A leucine on a strand of RimM, the ribosome maturation factor of a Nitrospirota bacterium, sits amid the site considered here, with charged side chains on one side and a proline and two loops nearby. Facing it is a helical minibinder of 67 residues. None of these binders has been made or tested, so every structure and every effect on binding is a computed prediction.

Target sequence: MRVGNSGIGAPAMLAIGRVVRVHGLRGDVRVRSLSDVPGRFATLTAVTVEEPGGARRPLAVRAARPLGNDYLLSFESIETPEAAARLVGSLLQIAEDQAAPLPDGQYYQHDLVGMAVRTEEGLPVGTLADILPTGANEVFVVRAADGREHLIPATKEVVRRVDVPARLMTIRRIAGLLEGHNADEM

Starting binder: SNYDVHRKLLKDLIKASPGEFQKRKDEFLKNIPKMPKDLIGVFLMFLKGDPELEYVYQELEKEYKAQ

Predicted starting complex, target first:
């Protein structure tokens, strides 16, 4: 059993995009991709929408097409700009069993959450608790044993090794990354 | 140290709902002058290329250069 953002026993869900704004007058939305899988949006027929308040519901996808660096999506049940506006900020997700295998060096969120995080020198940092999307890079939220949270850029410069079988992520310590008045001040 | 306070501000901004976004953005912007330079450098890595946070990125970059 895999545990996703929805809790224990729920199907694992993979975030593939975030609704950034309403587009046009027929309920279309502009979606920032969170997926590096080629063709992810071109074959999309349904998604689970997680609204900013946490509510989730399925939506059937009528069409998806590239729009600059984003995608334009329309949904069968969303036909007005007012209805589309309620989707702004939502995460678009698919079930794990719909996920394609990823190229080397790329990982699904459900494979990463729960991993131990250490520096290259072996200093324990914490456990990967959450992954937050941004425009260019994800932010790894790493919770230390004392409950403090560290924010780690999910870049190759900082994230040096990801060993999913060993459940271990190794990061490079850069200035500003771990500083504070507790363990990260070392 | 204020590192954890600023990290929470960024996390809250990234996670903000559409109804909260402008408020979280304004709160973050107000606190930029208080942020350590090395922390700003990490935040720039998080926000580069985000169209919704482009203004925040520019203000962080301006503060980074001023320090």
């Amino acid at each position: 059993m895999r545990v996703g953002n929805s809790g224990i026993g729920a199907p694992a869900m993979l975030a593939i995009g975030r609704v950034v704004r309403v587009h046009g007058l027929r309920g279309d939305v502009r979606v920032r991709s969170l997926s590096d899988v080629p063709g992810r949006f071109a074959t999309l027929t349904a998604v689970t929408v997680e609204e900013p308040g946490g509510a989730r519901r399925p939506l059937a996808v009528r069409a998806a097409r590239p729009l600059g660096n984003d995608y334009l999506l329309s949904f069968e049940s969303i036909e007005t700009p007012e209805a589309a506006a309620r989707l702004v900020g939502s995460l678009l997700q698919i079930a794990e069993d719909q996920a394609a295998p990823l190229p080397d060096g790329q990982y699904y969120q459900h494979d990463l959450v729960g991993m131990a995080v250490r520096t290259e020198e072996g200093l324990p940092v914490g456990t990967l608790a959450d992954i937050l999307p941004t425009g260019a890079n994800e932010v790894f939220v790493v919770r230390a044993a004392d409950g403090r949270e560290h924010l780690i850029p999910a870049t190759k410069e900082v994230v040096r090794r990801v060993d999913v079988p060993a459940r271990l992520m190794t990061i490079r310590r850069i200035a500003g990354l771990l500083e504070g008045h507790n363990a990260d001040e070392m | 140290s204020n590192y954890d306070v600023h990290r929470k501000l960024l996390k809250d901004l990234i996670k903000a709902s559409p109804g909260e976004f402008q408020k979280r953005k304004d709160e973050f912007l107000k606190n930029i002058p208080k942020m350590p330079k090395d922390l700003i450098g990490v935040f720039l890595m998080f926000l580069k290329g985000d169209p919704e946070l482009e203004y925040v990125y520019q203000e962080l970059e301006k503060e980074y250069k001023a320090q």

That leucine is the target's Leu151, and the binder approaches it with helices 1 and 3. Each mutant carries one substitution and is compared with the incumbent, the best design so far.

What does R7V do? The binder's Arg7, in helix 1, rests on the target's Leu151 and hydrogen bonds to the backbone of Gly176, Leu177 and Glu179, but lies near the like charge of Arg148.

Prediction: Binding is essentially unchanged, and the starting design stays. Valine keeps only the Leu151 contact, while the binder's Tyr3 picks up the target's His150 and Leu178. These gains, with relief from charge repulsion, may offset the lost hydrogen bonds.

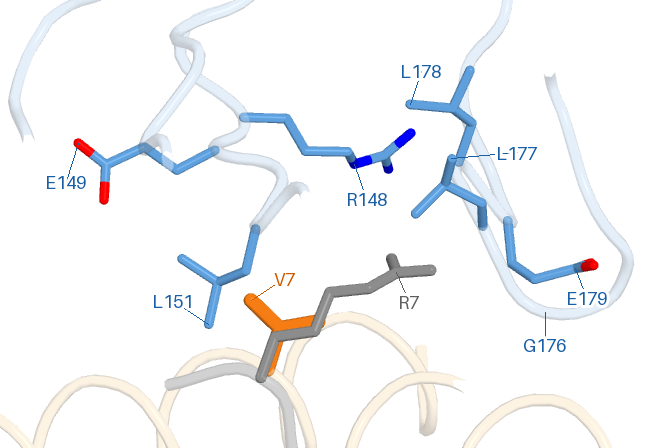
R7V near the target's Arg148, Leu151 and Glu179, with the old side chain in gray, the new one in orange and target residues in blue. Throughout, dashed lines are the polar contacts of just the one model drawn; a bond that most other predictions lack is treated as absent in the text.

Can L53R matter, when Leu53 lies in a binder loop and has no lasting contact with the target?

Prediction: Affinity increases, and this mutant becomes the incumbent. Arg53 only grazes the target's Thr134 and Gly135, and the binder's Pro51 settles against Gly135. Small contacts are lost elsewhere, so the interface offers no clear explanation for the gain.

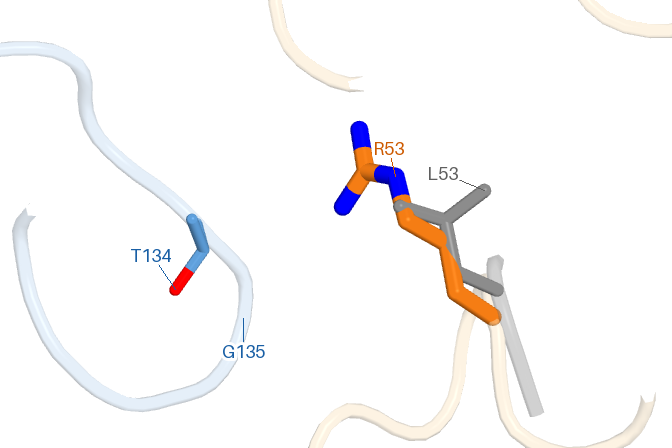
L53R beside the target's Thr134 and Gly135.

How does K15L fare? The binder's Lys15, in helix 1, lies against the target's Leu132, and the substitution offers that leucine a nonpolar partner.

Prediction: Binding is greatly reduced, and the mutant has no reliable docked arrangement. Lysine may suit this spot because its chain can cover Leu132 while its charge stays near the target's Asp130, with which it pairs in the starting model.

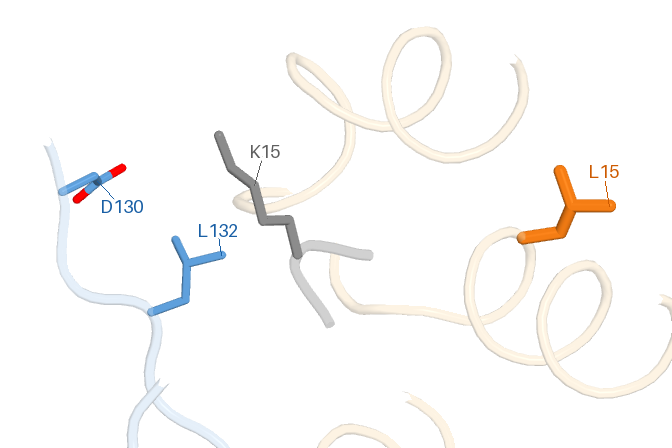
K15L laid onto the incumbent's pose, with the target's Asp130 and Leu132.

What follows from L10M? Leu10, also in helix 1, just brushes the target's Leu151.

Prediction: The mutant shows improved binding and takes over as incumbent, with Arg53 retained. Met10 packs against Leu151, and the backbone of the binder's Phe46 gains a hydrogen bond to the target's Thr134. The longer, flexible side chain probably reaches a nonpolar surface that leucine falls short of.

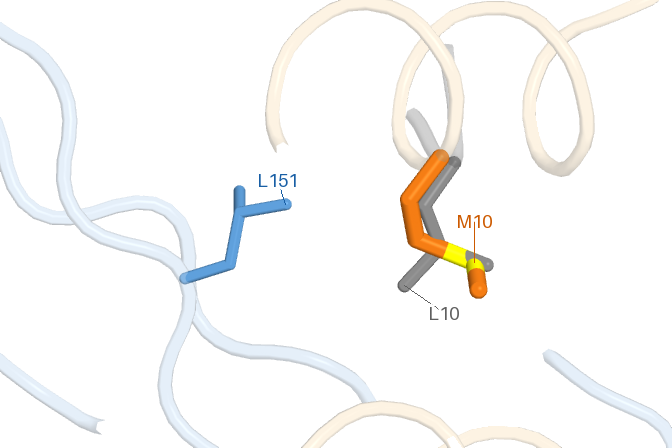
L10M next to the target's Leu151.

Does K30A register? Lys30 belongs to the binder's helix 2 and makes no steady contact with RimM.

Prediction: Affinity is about the same, so the incumbent stands. Alanine is no more engaged than lysine, as expected for a position away from the interface.

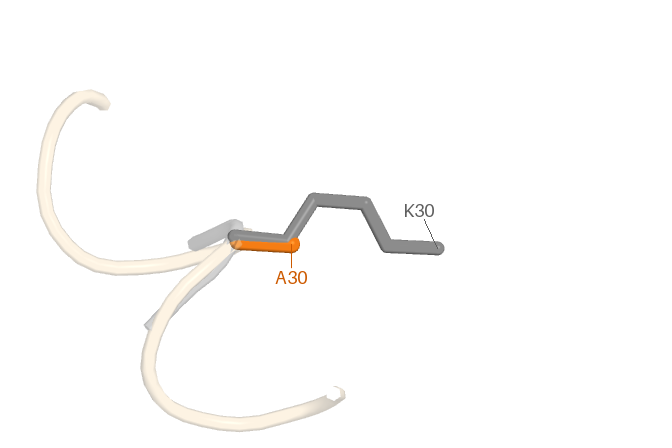
K30A, with no target residue close enough to be drawn.

What happens when D50K reverses a charge? Asp50, in the binder loop after helix 3, sits against the target's Gly135 and hydrogen bonds to its backbone.

Prediction: Affinity decreases sharply. Lys50 shifts its packing and its hydrogen bond to Thr134. A short carboxylate can accept a hydrogen bond from a backbone amide, whereas lysine can only donate, so the replacement bond probably holds this loop in a less suitable way.

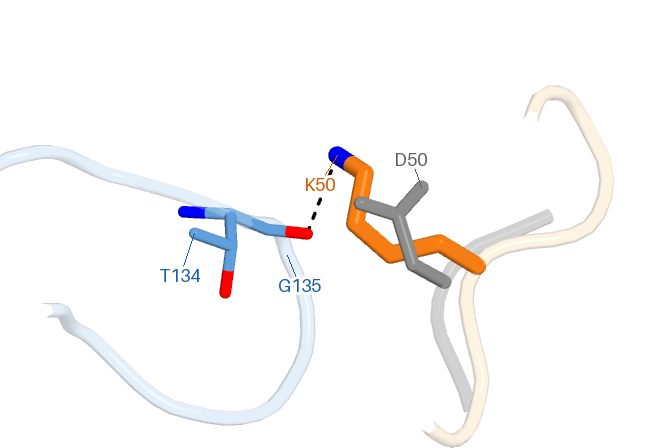
D50K beside the target's Thr134 and Gly135.

What about I14T, which keeps a branched side chain but makes it smaller and more polar? Ile14, in helix 1, covers the target's Leu132 and Thr134.

Prediction: Binding is much reduced. Thr14 still meets Leu132 but no longer reaches Thr134, and a regained salt bridge from the binder's Lys15 to Asp130 does not compensate. This patch seems to need isoleucine's nonpolar bulk.

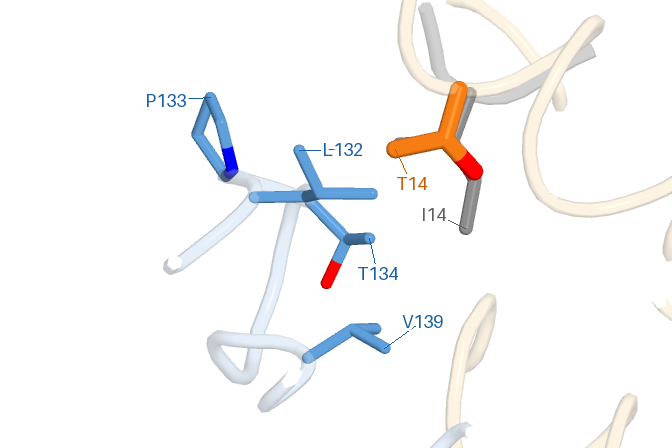
I14T with the target's Leu132, Pro133, Thr134 and Val139.

How does the site respond to M45E? Met45, in helix 3, leans on the target's Pro153 and Ile174, and its backbone hydrogen bonds to Asn137.

Prediction: The substitution reduces binding. Glu45 keeps only Pro153, although the binder's Lys48 gains a backbone hydrogen bond with the target's Ala136. A carboxylate is probably a poor cover for this nonpolar surface, and the target's nearby Glu157 may repel it.

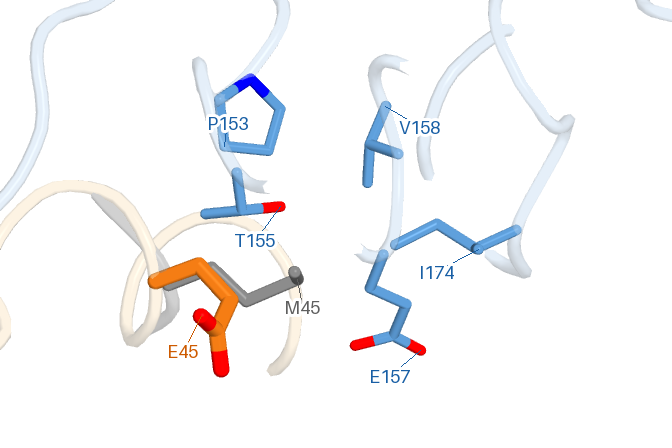
M45E among the target's Pro153, Glu157, Val158 and Ile174.

Does S1K have an effect? Ser1, at the binder's amino terminus, makes only glancing contact with the target's Gly180.

Prediction: Binding is effectively unchanged, and the serine is kept. Lys1 finds no stable partner, which suggests that this end of the chain contributes little.

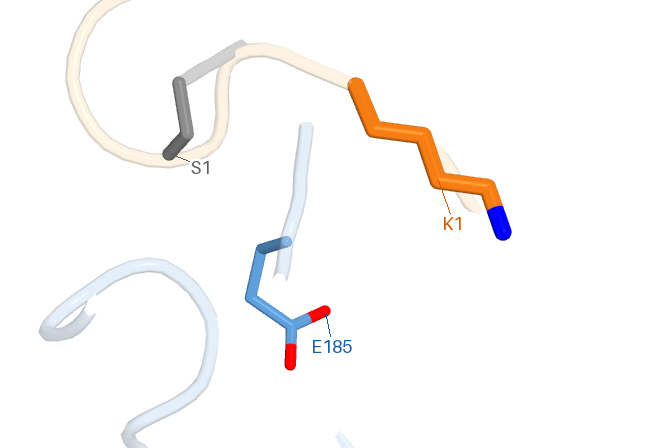
S1K near the target's Glu185, with the old binder laid onto the new pose.

What does the extra length of V42M bring? Val42, in helix 3, nestles against the target's Gly176 and Leu177.

Prediction: Affinity decreases. Met42 touches the same residues, but the binder's Asp38 loses its hydrogen bond to the Gly176 backbone, and the return of the Lys15 salt bridge does not make up the difference. The larger side chain may push the target's loop away from helix 3.

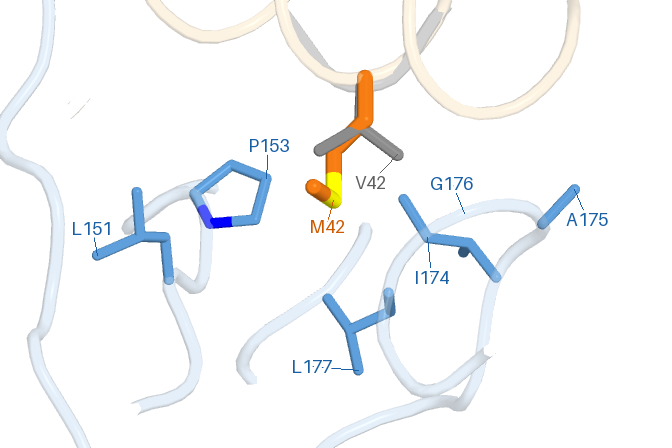
V42M with the target's Pro153, Ile174, Gly176 and Leu177.

Where does D38P lead? Asp38, early in helix 3, contacts the target's Ala175 and Gly176 and hydrogen bonds to the Gly176 backbone, close to the like charge of Glu179.

Prediction: There is little change in binding, and Asp38 stays. Proline retains only Ala175; the binder's Tyr3 moves onto Gly176, while Arg7 loses its hydrogen bond there. Proline is often tolerated at the start of a helix, and removing the repulsion may balance the lost bonds.

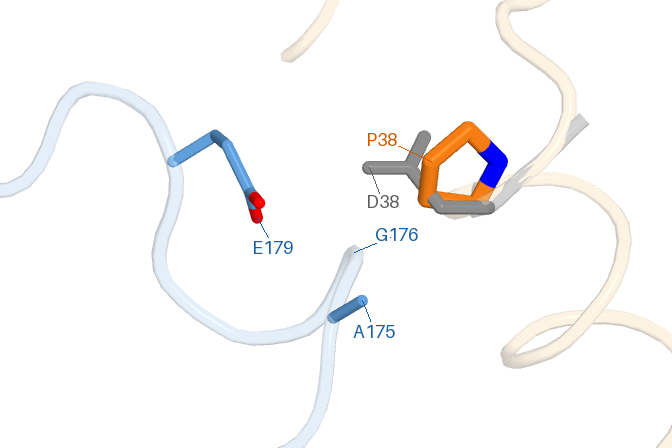
D38P beside the target's Ala175, Gly176 and Glu179.

And L39Q, one position along? The binder's Leu39 scarcely reaches the target's Gly176.

Prediction: Binding is improved, and Gln39 joins Met10 and Arg53 in the incumbent. Glutamine is just as marginal a contact, while the binder's Arg7 gains packing on His150 and gives up its hydrogen bond to Gly176. A polar residue may suit this edge of the interface, but the contacts do not establish the cause.

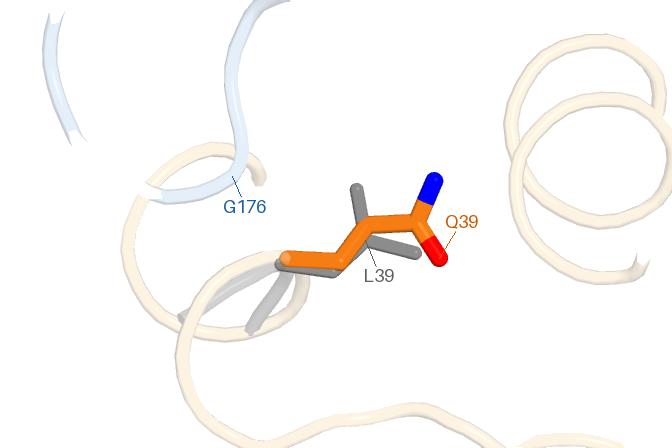
L39Q near the target's Gly176.

What comes of F46I? The aromatic ring of Phe46, in helix 3, spreads over the target's Val139, Leu151, Ile152 and Pro153.

Prediction: Affinity increases, and the substitution is carried forward. Ile46 touches only Val139 and Pro153, but the binder's Val42 now reaches Pro153 and its Pro51 returns to Gly135. The smaller side chain probably lets its neighbours sit closer, so a residue that touches less can still give a better overall fit.

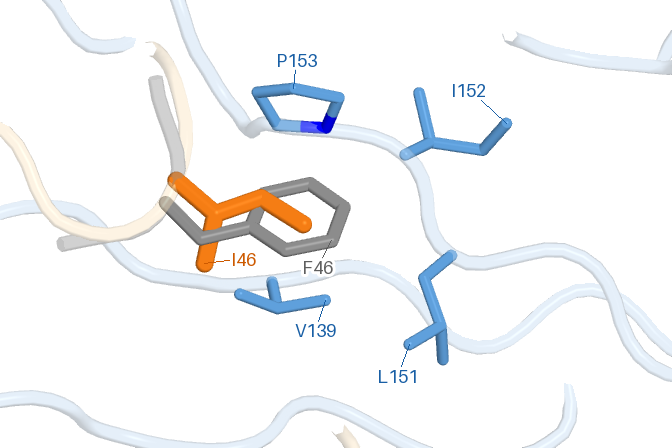
F46I with the target's Val139, Leu151, Ile152 and Pro153.

What happens when R53M removes a charge from the binder's loop? Arg53 lightly touches the target's Thr134 and Gly135.

Prediction: Affinity holds about level, and the incumbent is retained. Met53 has no persistent contact, and the binder's Pro51 leaves Gly135. Neither the positive charge nor that proline contact appears to be essential.

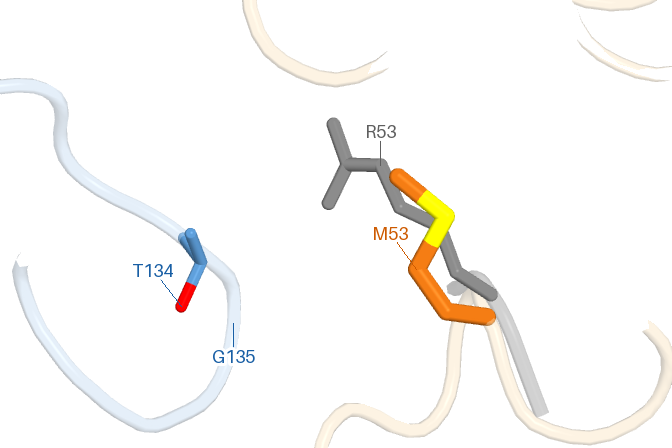
R53M beside the target's Thr134 and Gly135.

How does I14R compare? It puts a long, charged side chain where the binder's Ile14 lies across the target's Leu132 and Thr134.

Prediction: A large decrease in affinity follows, and the model cannot place the binder with confidence. Arginine would probably have to bury its charge near the target's Leu132, Val139 and Val141. Together with the threonine mutant, this points to a need for a well-fitted hydrophobic residue.

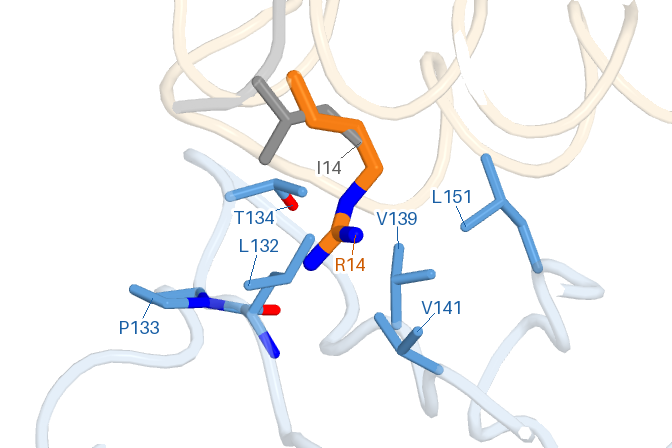
I14R laid onto the incumbent's pose, with the target's Leu132, Thr134, Val139 and Val141.

What does R7H change? In the incumbent, the binder's Arg7 lies along the target's His150 and Leu151 and hydrogen bonds to the Glu179 backbone, still near Arg148.

Prediction: Binding is reduced. His7 keeps the packing but bonds to the backbone of Glu149 instead, and the binder's Val42 loses the target's Ile174. Since valine is tolerated here in the starting design, the lost Glu179 bond may not be the whole reason; the rigid ring may also fit awkwardly.

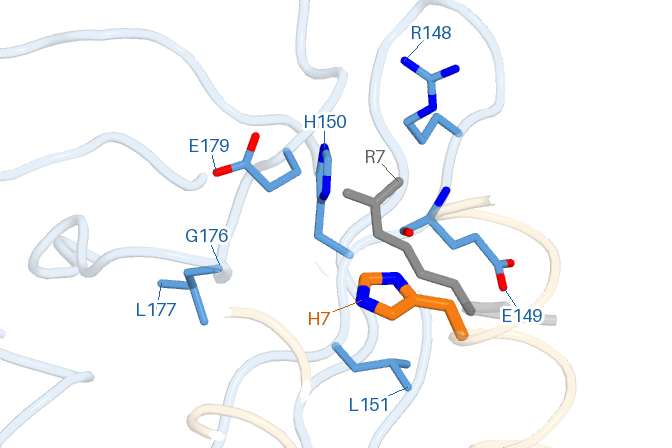
R7H among the target's Glu149, His150, Leu151 and Glu179.

What does R53K do, keeping the charge on a different side chain? The binder's Arg53 skims the target's Thr134 and Gly135.

Prediction: Binding is practically unchanged, and Arg53 remains. Lysine forms no steady contact, and the binder's Pro51 again leaves Gly135. Arginine, methionine and lysine all perform similarly, so the earlier gain may owe more to replacing leucine with a long, flexible side chain than to any particular contact.

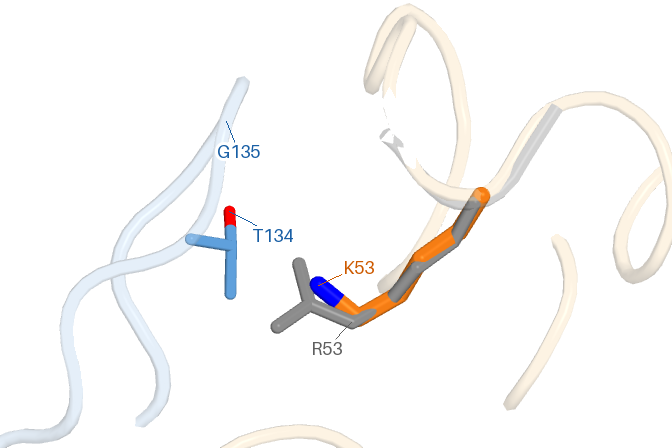
R53K beside the target's Thr134 and Gly135.

The best design overall carries L10M, L39Q, F46I and L53R. Its predicted binding is greatly improved over the start, and its interface is modelled with confidence.

Final binder: SNYDVHRKLMKDLIKASPGEFQKRKDEFLKNIPKMPKDQIGVFLMILKGDPEREYVYQELEKEYKAQ

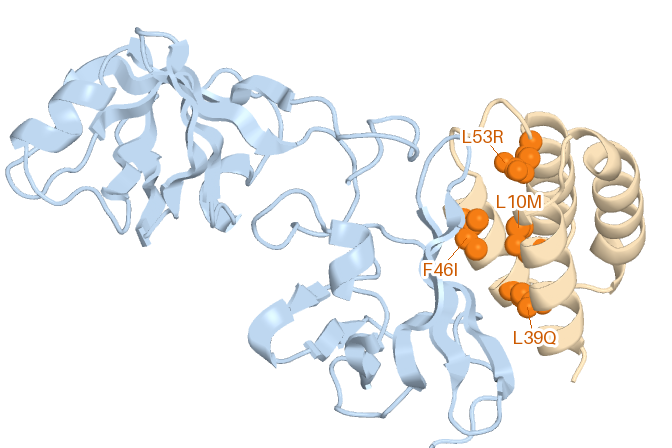
The whole final complex, with the target in pale blue, the binder in pale orange and the side chains that differ from the start as orange spheres.

What, then, does this target want from a binder? The predictions favor a nonpolar centre with carefully sized side chains. From helix 1, Met10 reaches the target's Leu151 and Ile14 covers Leu132 and Thr134. From helix 3, a compact Val42 fits against Gly176 and Leu177, Met45 covers Pro153, Val158 and Ile174, and Ile46 suits Val139 and Pro153 better than an aromatic ring.

Around that centre, the predictions favor keeping Lys15 over the target's Leu132 and Asp50 bonded to the Gly135 backbone, with glutamine at binder position 39 and a long, flexible residue at 53. The binder's Asp4 and Lys11 form modelled salt bridges with Arg148 and Glu149, though neither is varied here. Binder positions 1, 30 and 38 tolerate the substitutions tried. The changes to avoid, on these predictions, are a polar or charged residue at 14, leucine at 15, a positive charge at 50, an acid at 45, extra length at 42 and histidine at 7.